# Reading the interface of a minibinder against a peptidoglycan-binding protein

The starting design was a 93-residue helical minibinder that lay with its first and third helices against a peptidoglycan-binding protein from Inconstantimicrobium porci, or possibly one domain of it.

Target: MPYTKAYTESRFDPVKIANDYLNGDSKKIKQLQYILQALGYSFDKIDGICGPKTTKYIGELQKELGLNVDYKFGPHTIEKALALIKENW

Starting binder: GLSEEEIERAFDMFEAILDAFLDDDDDLSDEELAEIDREAERLFRRLLRGGMSLGQFAEVMLKIVLQFPEALRIAREAFRLYRRLIRRRRRRR

Predicted starting complex, target first:
């Protein structure tokens, strides 16, 4: 297998990984974008497309929550985001 | 707490979240819609008993819609009742 560490790092695409992880459904991505916006990560237009801005915001949210920044909007990120809404609203 | 403007922005953003969780229009009968309204009032009254903050209410609503897709319309209508109550309380002071 030709996938060396150097090749793997050069092909690293956090936008694609986040999009693949979220399953790419436009409805689901809109849900995510509205949640991010409610947490203070504003979009010019919520379009249901997980692009670089959505991926960047996931990472920034993960930093805010004290989580490992893996750009995946998974169960731990969701749980901590809910706690943030509870505490700040 | 939040300023009046911040509270209204939070209401707008949260309602947009709930709308984004809902599917497109469905074929609910008038009786099904009436049942949703009754269930939303019950949910609203139960949650309000404890003097719940906006954040506490929003968290509960999100937990419901994330876990129980069949309750999405009920949760949205309960949230609209809560929003209406908070607006009335601020105007009456």
């Amino acid at each position: 297998m030709p996938y060396t560490k150097a090749y793997t790092e050069s092909r690293f695409d956090p936008v694609k990984i986040a999009n693949d992880y979220l399953n790419g459904d436009s409805k689901k991505i809109k849900q995510l974008q509205y949640i991010l916006q409610a947490l203070g990560y504003s979009f010019d237009k919520i379009d249901g497309i997980c692009g670089p801005k959505t991926t960047k915001y996931i990472g920034e949210l993960q930093k805010e929550l004290g989580l490992n920044v893996d750009y995946k909007f998974g169960p731990h990120t969701i749980e901590k985001a809910l706690a943030l809404i509870k505490e700040n609203w | 707490g939040l300023s009046e403007e911040e509270i209204e922005r939070a209401f707008d953003m949260f309602e947009a979240i709930l709308d984004a969780f809902l599917d497109d229009d469905d074929d609910l009968s008038d009786e099904e819609l009436a049942e949703i309204d009754r269930e939303a009032e019950r949910l609203f009254r139960r949650l309000l008993r404890g003097g719940m903050s906006l954040g506490q209410f929003a968290e509960v609503m999100l937990k419901i819609v994330l876990q129980f897709p069949e309750a999405l319309r009920i949760a949205r209508e309960a949230f609209r009742l809560y929003r209406r109550l908070i607006r009335r309380r601020r105007r009456r002071r």

Binder helix 1 placed Ala16, Ile17, Ala20 and Phe21 over target Gln31, Tyr34 and Ile35. Helix 3 brought Leu62, Lys63 and Leu66 against target Leu82, while binder Glu59 paired with target Lys86. Several side chains from both helices surrounded the target's terminal Trp89.

All structures and changes in binding described here were predicted, not measured. Each trial mutated the best design so far, the incumbent, and was compared with it.

## Trial 1: E4D and D19K

In the model, E4D with D19K made the binder far less sticky toward the target. Neither helix 1 residue had held a steady target contact, and the variant could not be placed reliably. Contacts don't explain the loss, and neither mutation can be singled out.

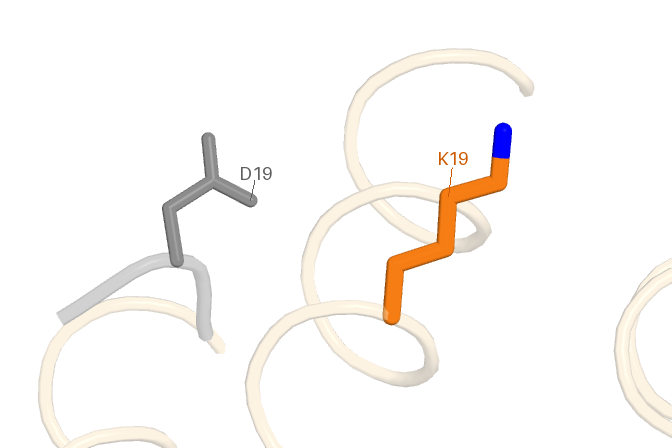
D19K, with the variant laid onto the earlier pose, in the close-up colours of gray for old, orange for new and blue for target residues, none of which is near enough to draw here. These views use one predicted model apiece and draw its polar contacts as dashes; the description keeps to bonds found in a majority of the models.

## Trial 2: A10K and Q56E

The predicted annotation for A10K with Q56E was affinity-enhancing, and both were carried forward in the new incumbent. Binder Lys10, in helix 1, met target Trp89 as alanine had, and Glu56, in helix 3, stayed against target Lys86. Binder Phe21 gained a backbone hydrogen bond to target Lys27, while Leu2 left Trp89. A longer chain beside the indole and an acid beside a lysine could each help, but this trial didn't separate them.

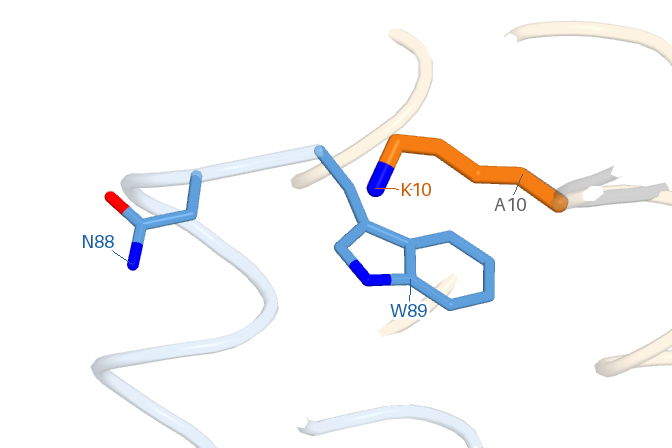
A10K beside target Asn88 and Trp89, with the old binder laid onto the new pose.

## Trial 3: F68H

The predicted call on F68H was reduced binding. From a binder loop, Phe68 had nestled among target Tyr3, Tyr7, Thr8 and Arg11. Histidine kept only Tyr3, and some helix 1 contacts slipped too. The smaller, more polar ring probably filled this partly aromatic site poorly.

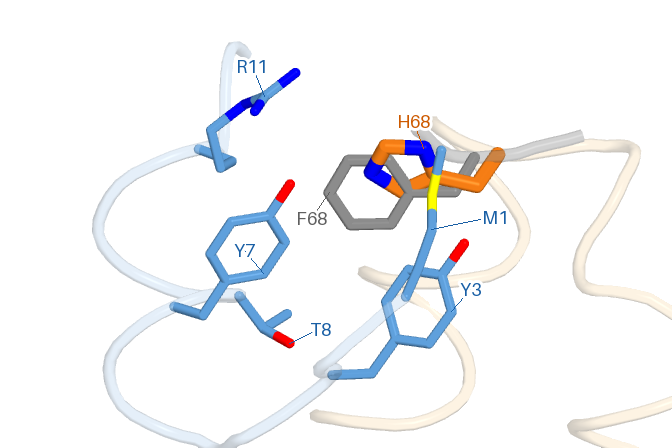
F68H with target Met1, Tyr3, Tyr7, Thr8 and Arg11.

## Trial 4: R46K and E56L

With R46K and E56L, the binder was expected to bind less tightly. In binder helix 2, Arg46 had reached target Met1 and Thr4, whereas lysine kept only Thr4. Binder Leu56 touched target Lys5 as well as Lys86, but offered them no opposite charge. Either change could have been responsible.

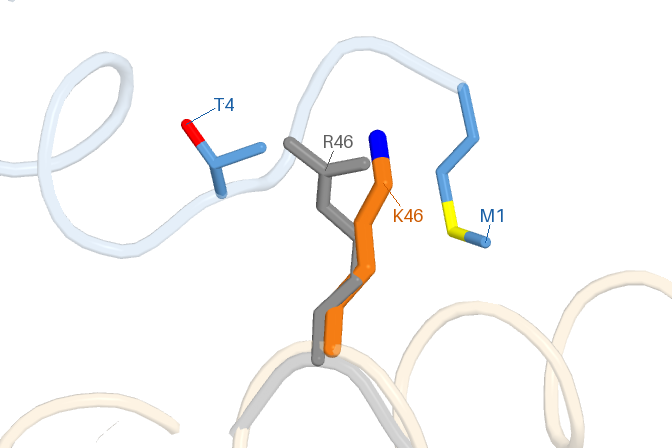
R46K with target Met1 and Thr4.

## Trial 5: K10S

K10S left the modelled binder much less sticky. Serine still touched target Trp89, but binder Ala20 lost target Gln31, and binder Gln67 lost its hydrogen bond to the target's Thr8 backbone. A short polar side chain likely covered the indole poorly, and serine also favors helices less than lysine does.

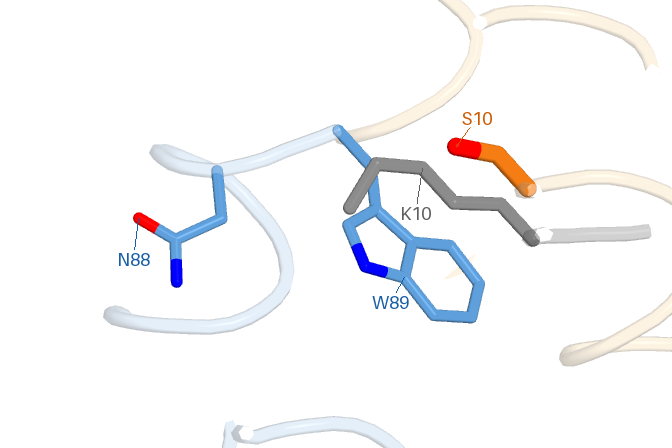
K10S with target Asn88 and Trp89.

## Trial 6: E59I

E59I came out as affinity-reducing in the prediction. Binder Glu59, in helix 3, had lain against target Leu82 and Lys86, close to the like charge of target Glu9. Isoleucine removed that apparent repulsion and added target Ile85, which looks attractive on paper. Perhaps an acid near Lys86 was worth more than the extra nonpolar contact.

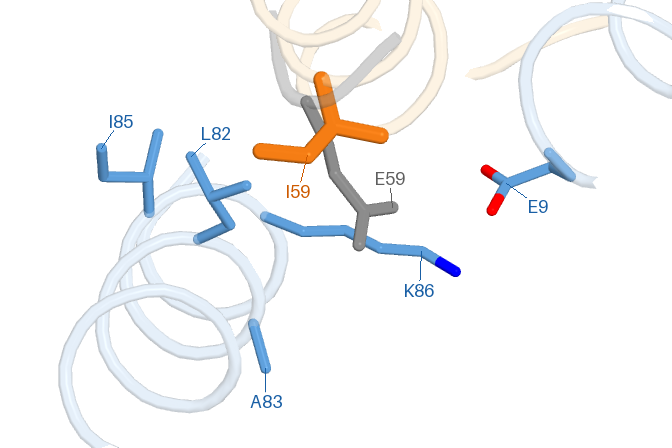
E59I with target Glu9, Leu82, Ala83, Ile85 and Lys86.

## Trial 7: R42I and E56D

R42I with E56D was predicted to reduce binding. In binder helix 2, Ile42 settled against target Met1, which arginine had only grazed, and binder Asp56 formed a salt bridge with target Lys86. However, binder Ile17 and Ala20 lost target Ile35 and Gln31. The local gains may have cost some fit along helix 1, though neither mutation was isolated.

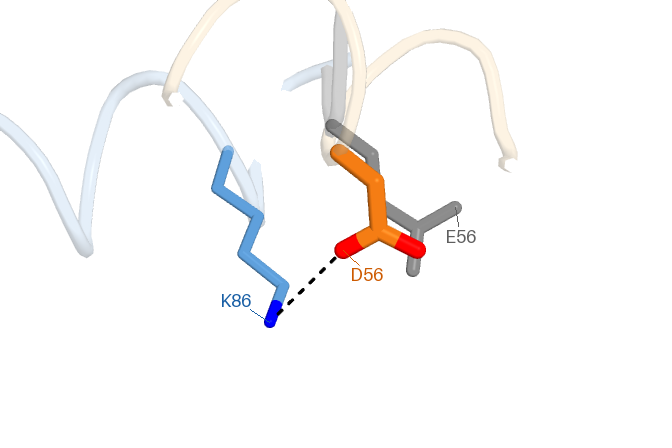
E56D with target Lys86.

## Trial 8: K10L

With K10L, the binder appeared in the prediction to hold on less tightly. Leucine kept the contact with target Trp89, while binder Ala20 and Phe21 lost links to target Gln31 and Lys27. Since serine had also fallen short, lysine's combination of length and charge may matter more than hydrophobicity alone.

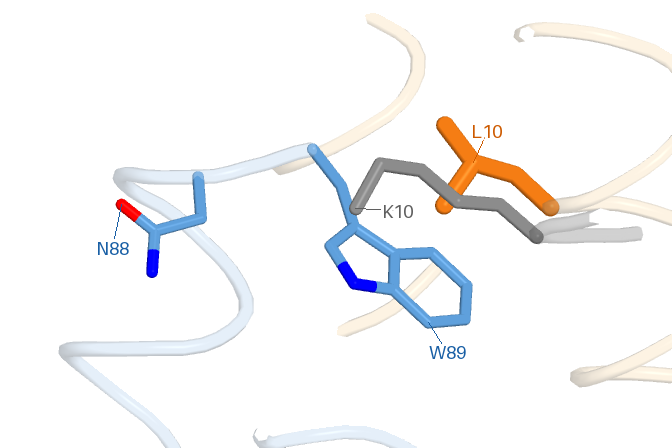
K10L with target Asn88 and Trp89.

## Trial 9: E70H

E70H made the binder less sticky in the model. Glutamate and histidine at this binder loop position both hydrogen-bonded to target Tyr3, so the contacts don't explain the drop. A carboxylate may simply be the better partner there.

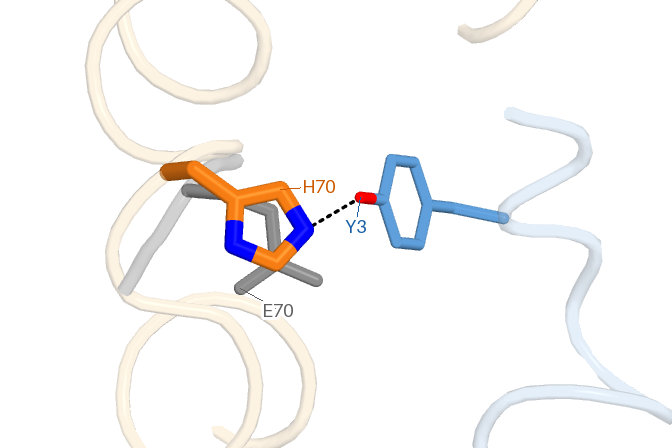
E70H with target Tyr3.

## Trial 10: F14P and Q67E

The computed verdict on F14P with Q67E was strongly affinity-reducing. No trustworthy pose emerged. Binder Phe14 had rested against target Trp89. Binder Gln67, in helix 3, had hydrogen-bonded to the backbone of target Thr8, Phe12 and Asp13 while touching Phe12 and Ile17. Proline could disrupt helix 1, and glutamate lacks glutamine's side-chain hydrogen-bond donor, so both were plausible culprits.

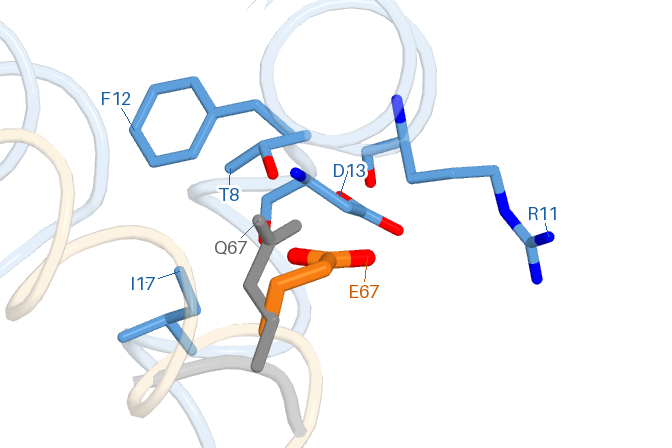
Q67E with target Thr8, Arg11, Phe12, Asp13 and Ile17, the variant laid onto the earlier pose.

## Trial 11: K10A and Q67N

The prediction for K10A with Q67N was weaker binding. Binder Ala10 still met target Trp89, and Leu2 returned to it. Binder Asn67 kept target Phe12 and the backbone bond to Asp13, but lost Ile17 and the other backbone bonds. The shorter amide probably lacked reach, although the reversion at position 10 may have contributed.

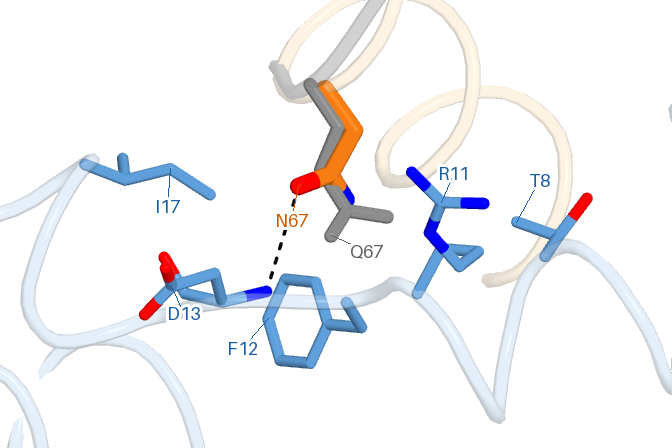
Q67N with target Thr8, Arg11, Phe12, Asp13 and Ile17.

## Trial 12: E59W

With E59W, modelled binding was far less tight. Tryptophan touched target Glu9, Leu82 and Lys86, so it wasn't short of contacts. Like isoleucine, it gave up the negative charge near Lys86, and its bulk may have been an added burden between charged neighbours.

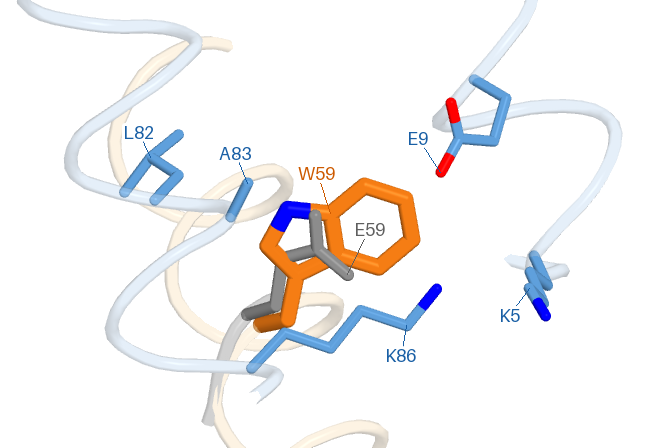
E59W with target Lys5, Glu9, Leu82, Ala83 and Lys86.

## Trial 13: L22E

L22E left the binder about as sticky as before in the model, so the incumbent stayed. Leu22, in a binder loop, had only brushed target Lys27, whereas glutamate formed a salt bridge with it. Meanwhile, binder Phe21 lost its backbone bond to that lysine, and helix 2 lost contacts with target Met1 and Tyr3. The gains and losses may have cancelled.

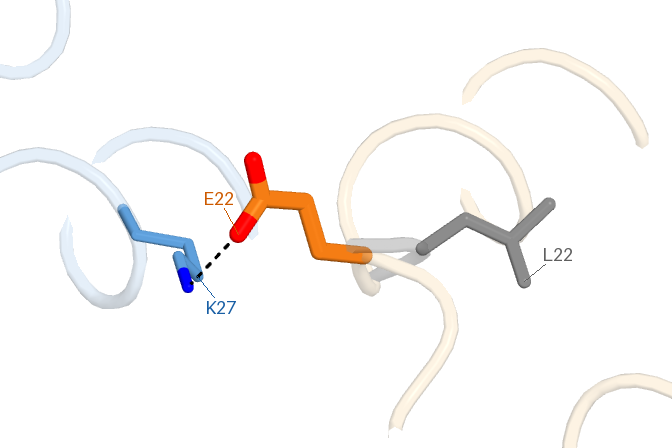
L22E with target Lys27.

## Trial 14: Q67D

Q67D was predicted to be sharply affinity-reducing. Aspartate retained target Phe12 but lost target Ile17 and all of glutamine's backbone hydrogen bonds, and helix 1 contacts loosened as well. This mutation isolated position 67, suggesting that a short acid, unable to donate to backbone carbonyls, cannot replace the longer amide.

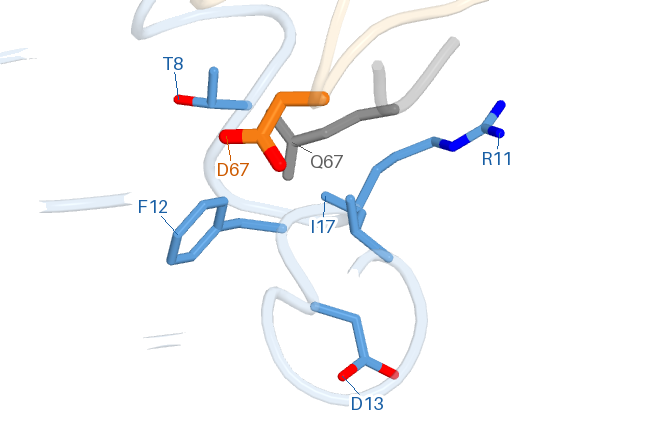
Q67D with target Thr8, Arg11, Phe12, Asp13 and Ile17.

## Trial 15: E56K

For E56K, the computed call was a reduction in binding. Binder Lys56 still lay against target Lys86, now with like charges close together, and binder Val60 lost target Lys5. Repulsion is the natural reading, although the earlier aspartate variant cautions that an acid here guarantees nothing.

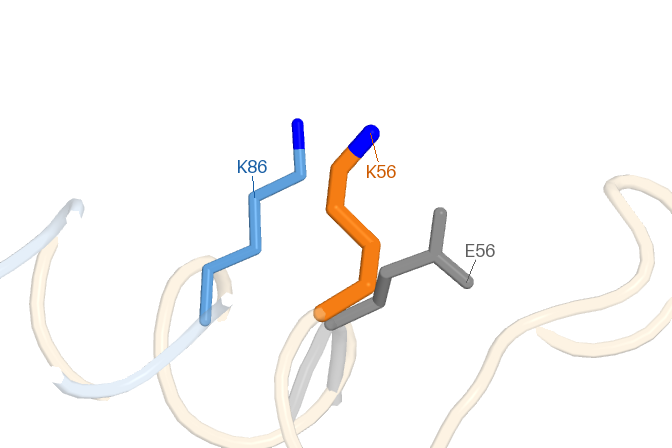
E56K with target Lys86.

## Trial 16: L62M and Q67W

With L62M and Q67W, the predicted grip weakened. Binder Met62 added target Ile35 to its Leu82 contact. Binder Trp67 spread over target Arg11, Phe12, Asp13, Lys16 and Ile17, exchanging glutamine's backbone bonds for a bond to the Arg11 backbone. Helix 1 lost contacts too. Broader coverage may not have repaid the lost hydrogen bonds, but the blame can't be divided.

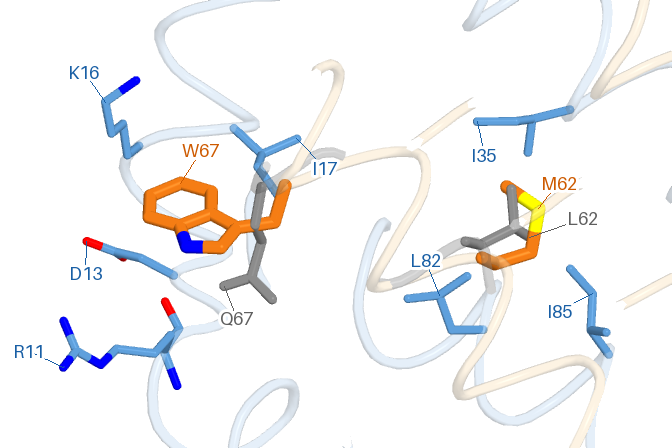
Q67W and L62M with target Arg11, Asp13, Lys16, Ile17, Ile35, Leu82 and Ile85.

## Trial 17: L22I and L43F

Together, L22I and L43F lowered the binder's modelled stickiness. Binder Ile22 only skimmed target Lys27, and Phe43, in helix 2, met target Met1 and Tyr3, both much as the leucines had. Binder Glu39 lost Met1, and Phe21 lost its bond to Lys27. The contacts offer no clear cause.

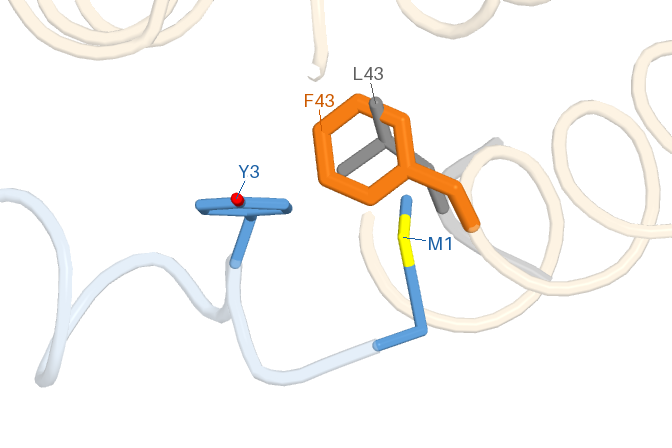
L43F with target Met1 and Tyr3.

## Trial 18: F14L

The predicted annotation for F14L was affinity-enhancing, and this variant became the incumbent. Binder Phe14 had sat against target Trp89, while leucine scarcely reached it. Less contact doesn't explain the gain by itself. Possibly the smaller side chain eased crowding around the indole or suited helix 1 better.

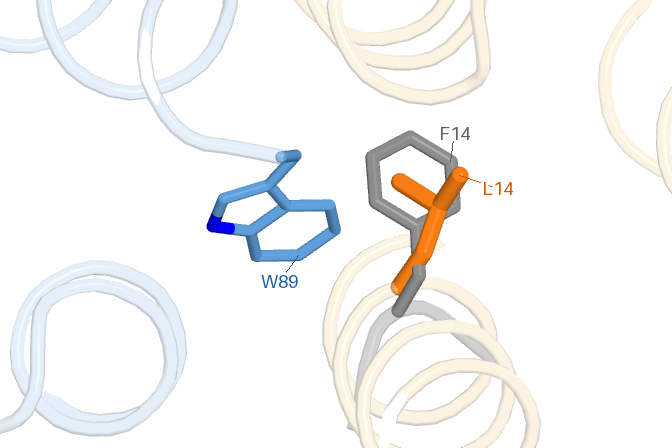
F14L with target Trp89.

## Trial 19: V60R

V60R was predicted to cut binding severely. Binder Val60, in helix 3, had rested against target Lys5. Arginine instead formed a salt bridge with target Glu9, and binder Lys63 lost its contact with that glutamate. Helix 2 gained contacts with target Tyr7, but binder Leu43 lost Tyr3. The long cation may have displaced an existing partner and shifted the fit.

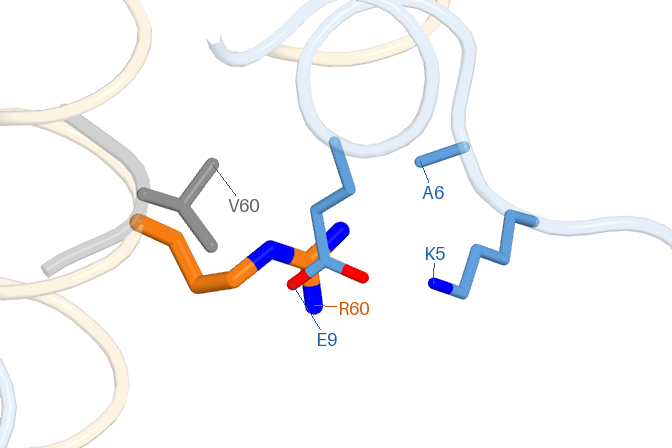
V60R with target Lys5, Ala6 and Glu9.

## The final design and what the target wants

The best design came from trial 18 and carried A10K, F14L and Q56E. It had a confidently modelled interface and was predicted to bind far better than the start.

Final binder: GLSEEEIERKFDMLEAILDAFLDDDDDLSDEELAEIDREAERLFRRLLRGGMSLGEFAEVMLKIVLQFPEALRIAREAFRLYRRLIRRRRRRR

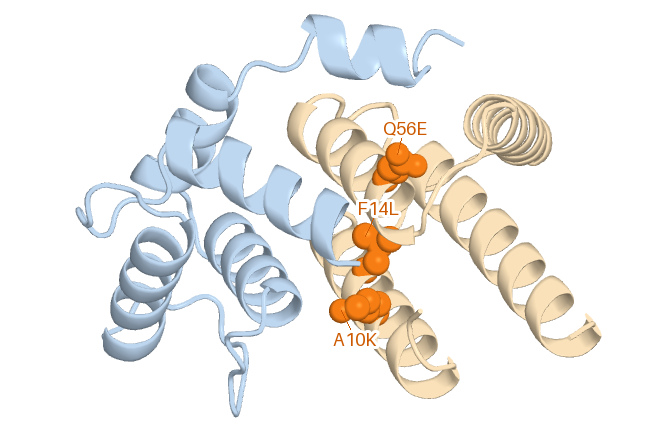
The whole final complex, with the target pale blue, the binder pale orange and side chains that differ from the start as orange spheres.

The predictions favored keeping a largely nonpolar footprint: binder Ala16, Ile17, Ala20 and Phe21 over target Gln31, Tyr34 and Ile35, and binder Leu62 and Leu66 against target Leu82. Most of these went unmutated, so their support is structural. Beside target Trp89, binder position 10 did best as lysine, and position 14 preferred leucine to phenylalanine.

At the target's N-terminal end, the predictions favored binder Gln67 for bonding to the backbone of Phe12 and Asp13, Phe68 for filling the site by Tyr3 and Tyr7, and Glu70 for bonding to Tyr3. Near target Lys86 they favored glutamates at binder positions 56 and 59. Binder Val60 suited target Lys5, leaving Lys63 to pair with target Glu9.

The changes to avoid, by these predictions, were serine at binder position 10, aspartate at 67, histidine at 68 or 70, lysine at 56, large hydrophobes at 59 and arginine at 60. An extra salt bridge or a wider contact patch was not enough to raise predicted affinity, and often came with contacts lost elsewhere.